Sequence edits in a minibinder against a CBS domain-containing protein

The target is a CBS domain-containing protein from Actinomycetota.

Target sequence: MPFMLAAMATLGEVMTKDVLSVEPSDTIGEAAEKMTSHGVGAVVVSDFGRMIGIFTERDLMRAVAGRVHSSEARVREWMTPDPVTMTEDASVEEAGETMIERGFRHIPVVAGERAVGIVSIRDVAEWRLKER

Starting binder sequence: DEILNVTINFEGKTYEITAEEAEILEQLKQLMEEIPSDNFTLEALDSVNAVALLVGSEEGNKLLDSFAAVIIFGR

This is the structural model for those sequences.
Amino acid sequence: MPFMLAAMATLGEVMTKDVLSVEPSDTIGEAAEKMTSHGVGAVVVSDFGRMIGIFTERDLMRAVAGRVHSSEARVREWMTPDPVTMTEDASVEEAGETMIERGFRHIPVVAGERAVGIVSIRDVAEWRLKER
Amino acid sequence: DEILNVTINFEGKTYEITAEEAEILEQLKQLMEEIPSDNFTLEALDSVNAVALLVGSEEGNKLLDSFAAVIIFGR
């Protein structure tokens, strides 16, 4: 039986609001540098202000395993395109369940076509543990 | 091409993983089984996430997702 949480918490309450973005033409090296310098595991990929993808540490490791040169390979080639998204009003529990069931660790939070945050499986876990 | 698979059972499910992944995933499984699920921490989740950067197989990542589900949701 799944553990039931009250559906009181929303993504707007737990998400990382300082969304870092890169463009699809940026190199994966530039994306990795941004992720490292800001201590994040993912960045949004935006094209003319529209979110078109997410680039994660897993995407970076997949590219490295493919032996690409990080100063030449482009984010659009290695990003996760058209990611599952949610809105600020969505429940934290649903986001965590979706990440587990679908095998990803980050969900962009959007308002229209613009990313306004990212929620990670760690954000879900932190919220859960404070509730105990 | 000779890829050796190892079978791991966790939470009632069976996973066939590569021998290359088996050592680290079996150690993580043993850790997960030694800690009562109601005492899991962000450190345990961080360990799962660190191992996830080293696991490339689909089946290995399904096992890691099961580990994360136990930590976060107790299942």

All structures and effects on binding described here are computed with a model rather than measured.

The first design carries N61D in binder helix 3, where Asn61 hydrogen-bonds to target Arg58. The edit is predicted to be tolerated, with no clear gain, and is not kept. Asp61 forms a salt bridge with Arg58 and a backbone hydrogen bond with target Arg105, while binder Ile72 loses contact with target Ile121. These changes may offset one another.

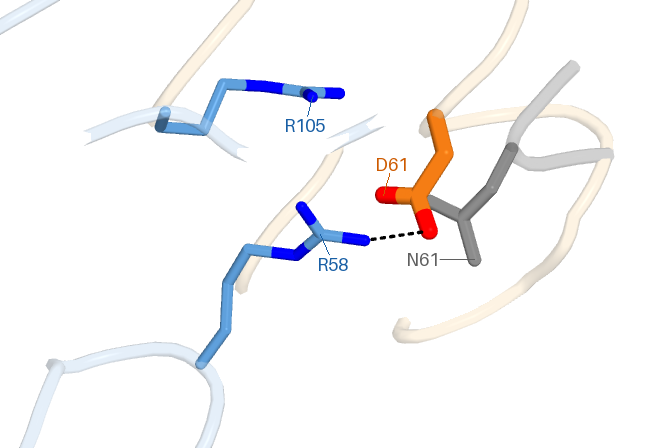
N61D beside target Arg58 and Arg105, with the old side chain in gray, the new one in orange and target residues in blue. The close-ups each come from a single predicted structure, whose polar contacts are dashed; some don't hold up in repeat predictions, and the text doesn't count them.

L45F changes a helix 2 leucine that rests against target Arg122. The predicted effect relative to the starting design is negative. The binder cannot be placed reliably, so its new contacts are unknown, but a rigid aromatic ring may be too bulky here.

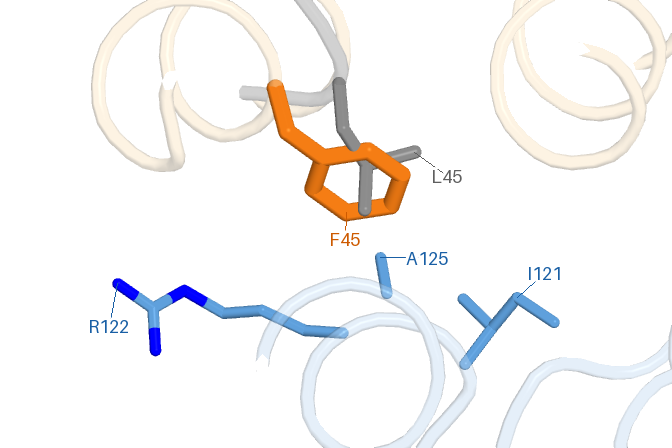
L45F with target Ile121, Arg122 and Ala125.

F40G removes a helix 2 side chain that only grazes target Leu129 and Arg132. Predicted binding is essentially unchanged, and the edit is not retained. Gly40 makes no lasting target contact, suggesting that the ring is dispensable. Binder Thr41, Leu45 and Phe73 gain contacts with target Leu129, Ile121 and Arg128, respectively, while binder Ile72 loses target Ala125.

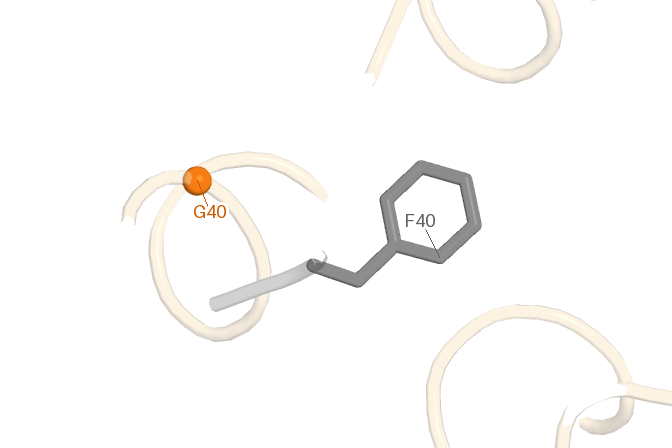
F40G, with the old binder laid onto the new pose and no target residue near enough to draw.

A52L/F73M alters Ala52 in helix 2, which lightly touches target Arg58 and Arg105, and Phe73 in helix 3, which lies against target Gly96, Glu97 and Ile100. The pair is predicted to diminish binding, and no dependable complex emerges. Leucine may suit the charged surroundings poorly, or methionine may fail to replace the ring's broad surface.

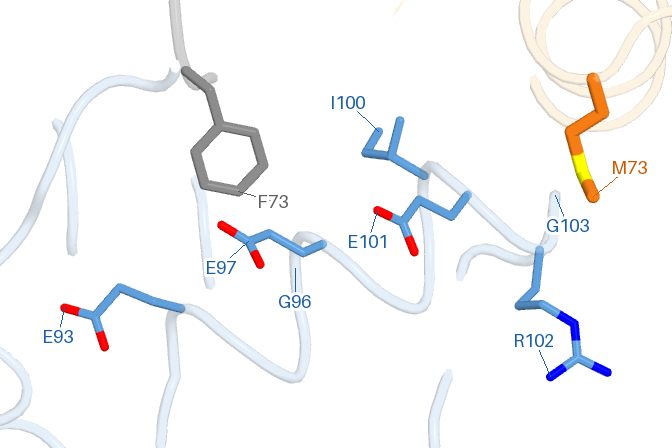
F73M laid onto the earlier design's pose, with target Glu93, Gly96, Glu97 and Ile100 among the residues drawn.

F40P replaces binder Phe40, with its marginal contacts to target Leu129 and Arg132, by proline. This edit is predicted to be damaging and leaves the binding geometry uncertain. Since glycine is tolerated here, the likely cause is proline's distortion of the helix rather than loss of the ring.

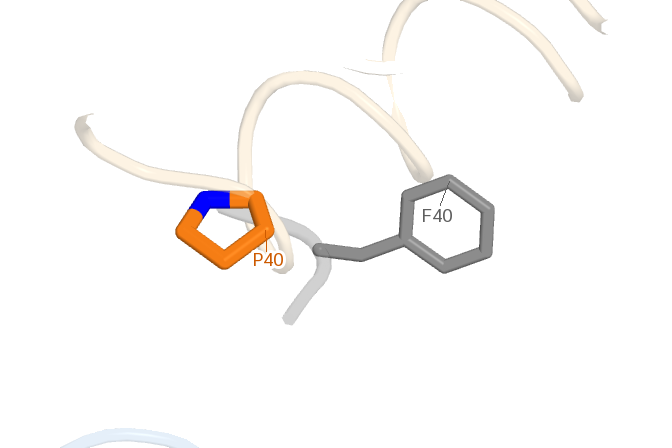
F40P laid onto the earlier design's pose, with no target residue near enough to draw.

D46E/V55I enlarges two helix 2 residues: Asp46, which forms a salt bridge with target Arg122, and Val55, which brushes target Arg58. The predicted effect is negative, with no trustworthy contacts to inspect. Glutamate keeps the charge, so its extra length may misalign the bridge, although the isoleucine could equally be responsible.

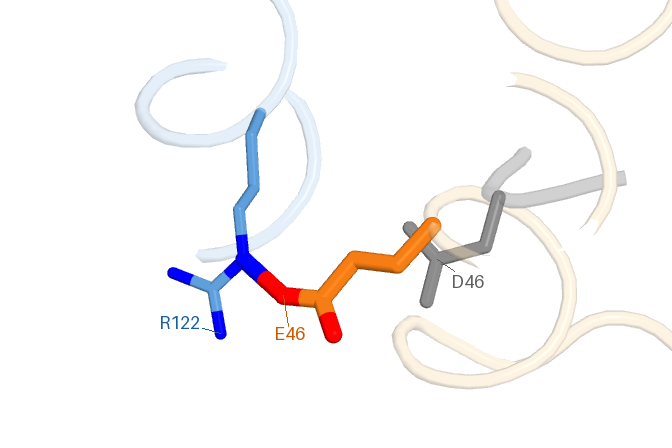
D46E with target Arg122.

In L45A/I71T, binder Leu45 gives up most of the side chain that meets target Arg122, and Ile71 in helix 3, which has no consistent target contact, becomes polar. The combination is predicted to diminish binding. The binder's position is unresolved, and because both edits remove nonpolar surface, either could weaken packing.

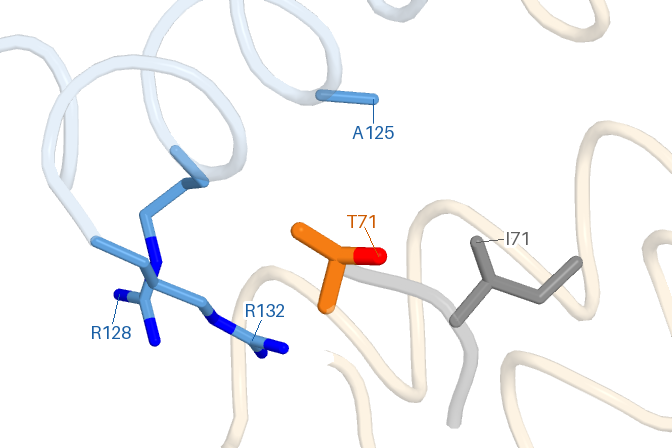
I71T with target Ala125, Arg128 and Arg132.

A68G removes a helix 3 methyl group that just reaches target Ile100 and Ile121. The edit is predicted to be damaging. No reliable arrangement is obtained, but glycine may both loosen the helix and leave a gap beside these hydrophobic residues.

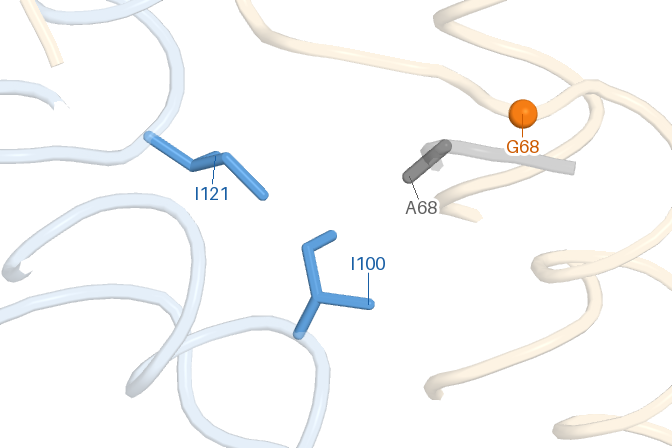
A68G laid onto the earlier design's pose, with target Ile100 and Ile121.

L53D puts an acid in helix 2 where leucine lies against target Glu57 and Arg58. Its predicted effect is negative, and the interface is poorly defined. Aspartate offers less packing surface, and repulsion from Glu57 may outweigh any attraction to Arg58.

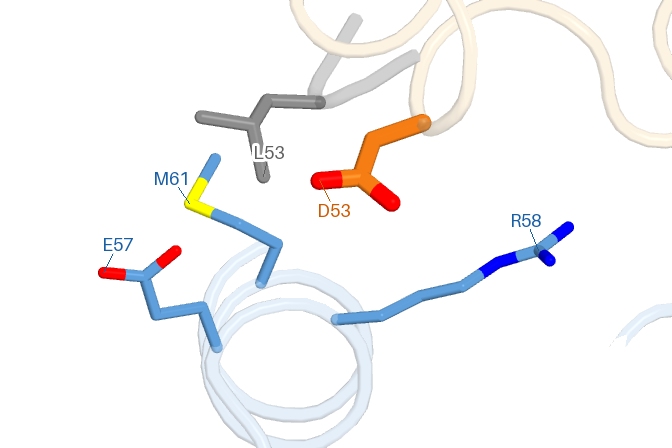
L53D with target Glu57, Arg58 and Met61.

L42I/D65H changes Leu42 in helix 2, nestled among target Arg122, Ala125, Glu126 and Leu129, and Asp65 in helix 3, which forms a salt bridge with target Arg105. Together the edits are predicted to be damaging, and they yield no convincing complex. Loss of the negative charge is a plausible cause, as is a poorer fit of the β-branched isoleucine.

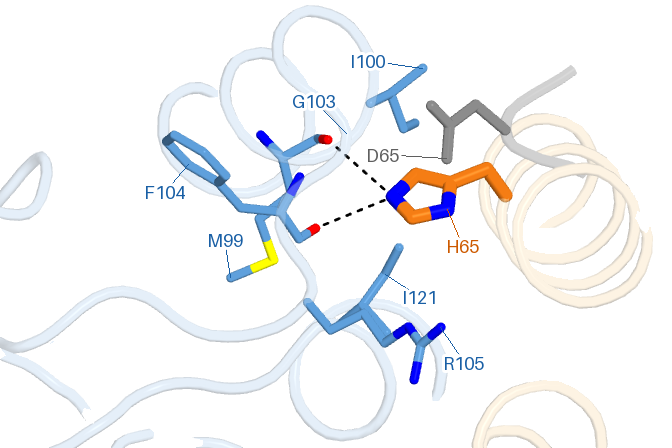
D65H with nearby target residues, including Ile100, Phe104, Arg105 and Ile121.

D38Q/L53R edits binder Asp38, which makes a backbone hydrogen bond with target Arg132, and binder Leu53, which contacts target Glu57 and Arg58. The pair is predicted to diminish binding, and its contacts cannot be assigned. The new arginine may be repelled by Arg58. Both charged replacements of Leu53 are consistent with a nonpolar preference, though D38Q may contribute here.

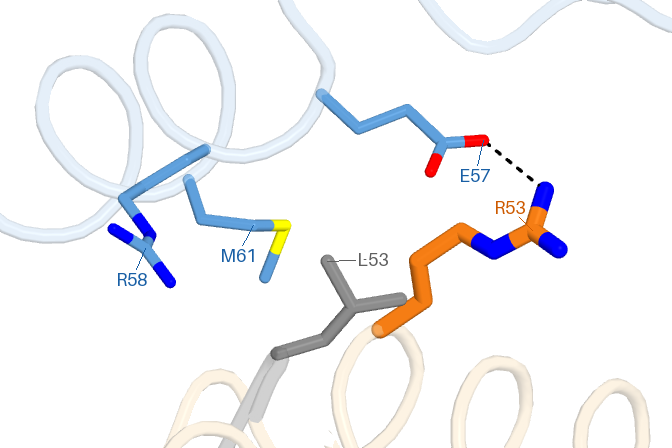
L53R with target Glu57, Arg58 and Met61.

L45K introduces lysine where binder Leu45 leans on target Arg122. The predicted effect is negative, with the binder's placement in doubt. Like charges may repel, and the results with phenylalanine and, less directly, alanine suggest that leucine's size and shape also matter.

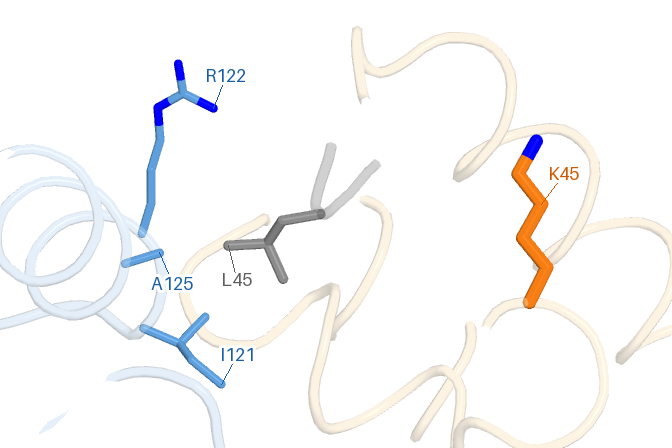
L45K laid onto the earlier design's pose, with target Ile121, Arg122 and Ala125.

D38N/D46V neutralizes two helix 2 acids: Asp38, with its backbone hydrogen bond to target Arg132, and Asp46, the partner of target Arg122. This combination is predicted to be damaging and gives no settled binding mode. Valine cannot form the salt bridge, a likely cost, but its effect is not separated from that of D38N.

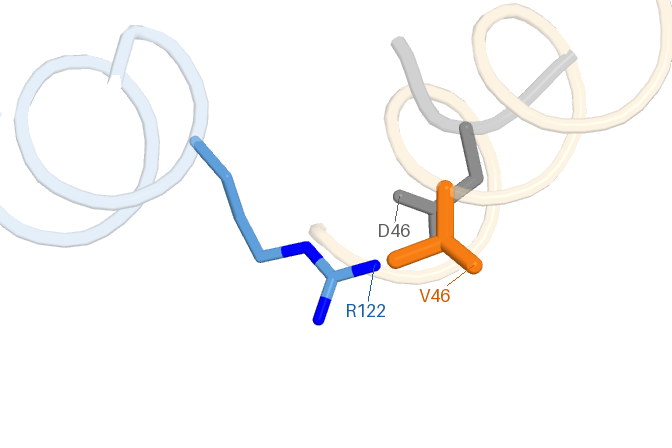
D46V with target Arg122.

D46W/N61Q replaces binder Asp46, paired with target Arg122, and lengthens binder Asn61, hydrogen-bonded to target Arg58. The edits are predicted to diminish binding, so the starting sequence remains the best design so far. The new contacts are uncertain, but exchanging a small acid for a bulky neutral ring may be costly. Glutamine could also contribute.

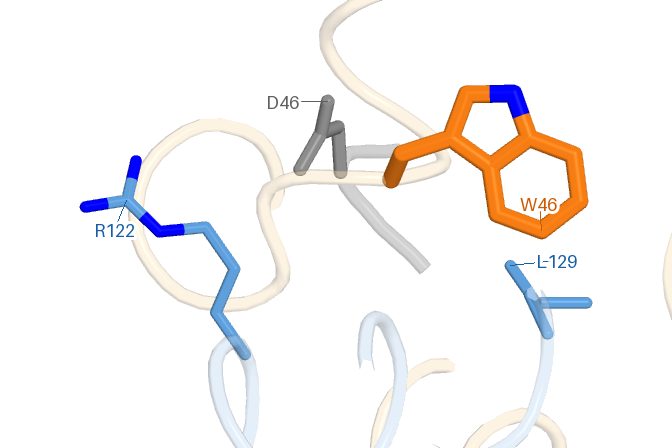
D46W with target Arg122 and Leu129.

A52E places glutamate in helix 2, where alanine makes only glancing contact with target Arg58 and Arg105. The edit is predicted to be advantageous and is carried forward in the best design so far. Glu52 lies against both arginines and forms salt bridges with them, probably because it has the reach and charge that alanine lacks. Binder Leu45 also gains contact with target Ile121, and binder Phe73 with target Arg128.

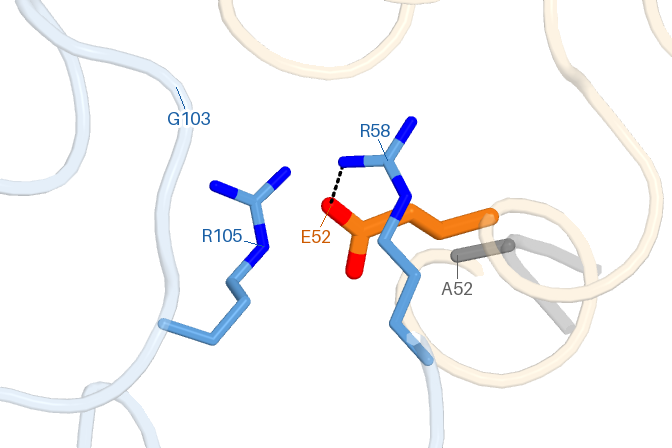
A52E with target Arg58, Gly103 and Arg105.

On the A52E background, L54V/N61D changes Leu54 in helix 2, which has no persistent target contact, and binder Asn61, which hydrogen-bonds to target Arg58. The predicted effect is strongly negative, and the pair is discarded. No reliable contacts are available to explain it. Given the earlier tolerance of N61D, valine may disturb the binder's own helix or packing, but L54V is not tested alone.

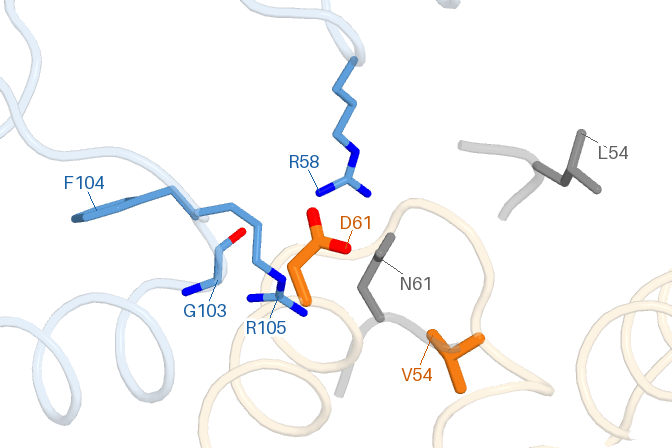
L54V/N61D laid onto the earlier design's pose, with target Arg58, Gly103, Phe104 and Arg105.

T18K/N61D, also added to A52E, changes Thr18 in strand 2, which does not steadily touch the target, and binder Asn61, the hydrogen-bond partner of target Arg58. This pair is predicted to boost binding greatly and is kept. Asp61 forms a salt bridge with Arg58, while Lys18 makes no regular target contact. Binder Asp38 and Thr41 gain packing against target Leu129, and binder Asp46 against target Arg122. Binder Leu45 loses target Ile121, and target Arg105 loses its hydrogen bond to binder Asn49 and its packing with binder Glu52. A second acid at Arg58 may help, or Lys18 may act indirectly. Because N61D alone is neutral in the starting design, neither edit can take sole credit.

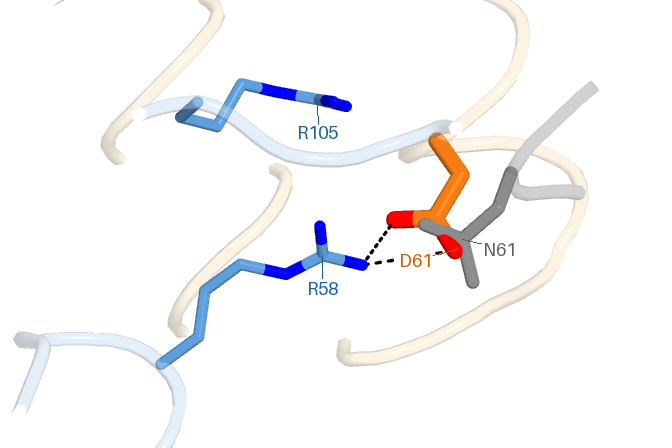
N61D with target Arg58 and Arg105.

The best design overall carries T18K/A52E/N61D. It has a confidently modelled interface and is predicted to bind far better than the starting design.

Final binder sequence: DEILNVTINFEGKTYEIKAEEAEILEQLKQLMEEIPSDNFTLEALDSVNAVELLVGSEEGDKLLDSFAAVIIFGR

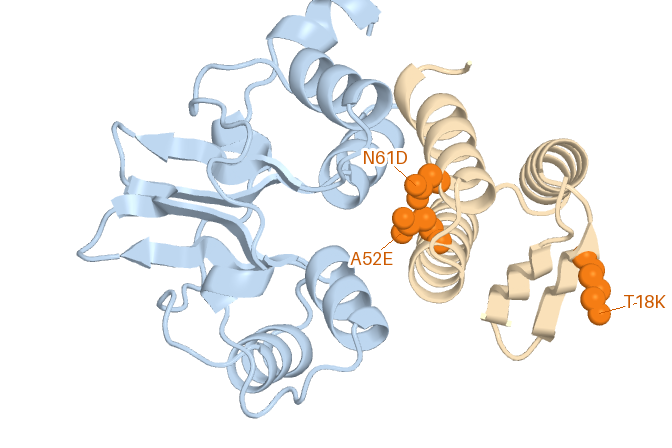
The final complex, with the target in pale blue, the binder in pale orange and side chains that differ from the start as orange spheres.

The predictions favor a binder that meets this target's arginines with acidic side chains: Glu52 and Asp61 at target Arg58, Asp65 at target Arg105, and Asp46 at target Arg122. Only Glu52 shows a predicted gain as a single edit, and the case for Asp46 and Asp65 rests on their contacts and on paired edits. Nonpolar side chains carry much of the remaining interface. In helix 2, Leu42 and Leu45 flank target Arg122, with Leu42 extending to Ala125 and Leu129, while binder Leu53 covers target Glu57, Arg58 and Met61. In helix 3, Ala68 meets target Ile100 and Ile121, binder Ile71 and Ile72 meet target Ala125, and the aromatic Phe73 lies along the target helix from Glu93 to Ile100.

The predictions disfavor phenylalanine or lysine at binder position 45, charge at position 53, proline at position 40 and glycine at position 68. They also suggest caution with conservative edits at positions such as Leu54, which may support the binder's fold without contacting the target.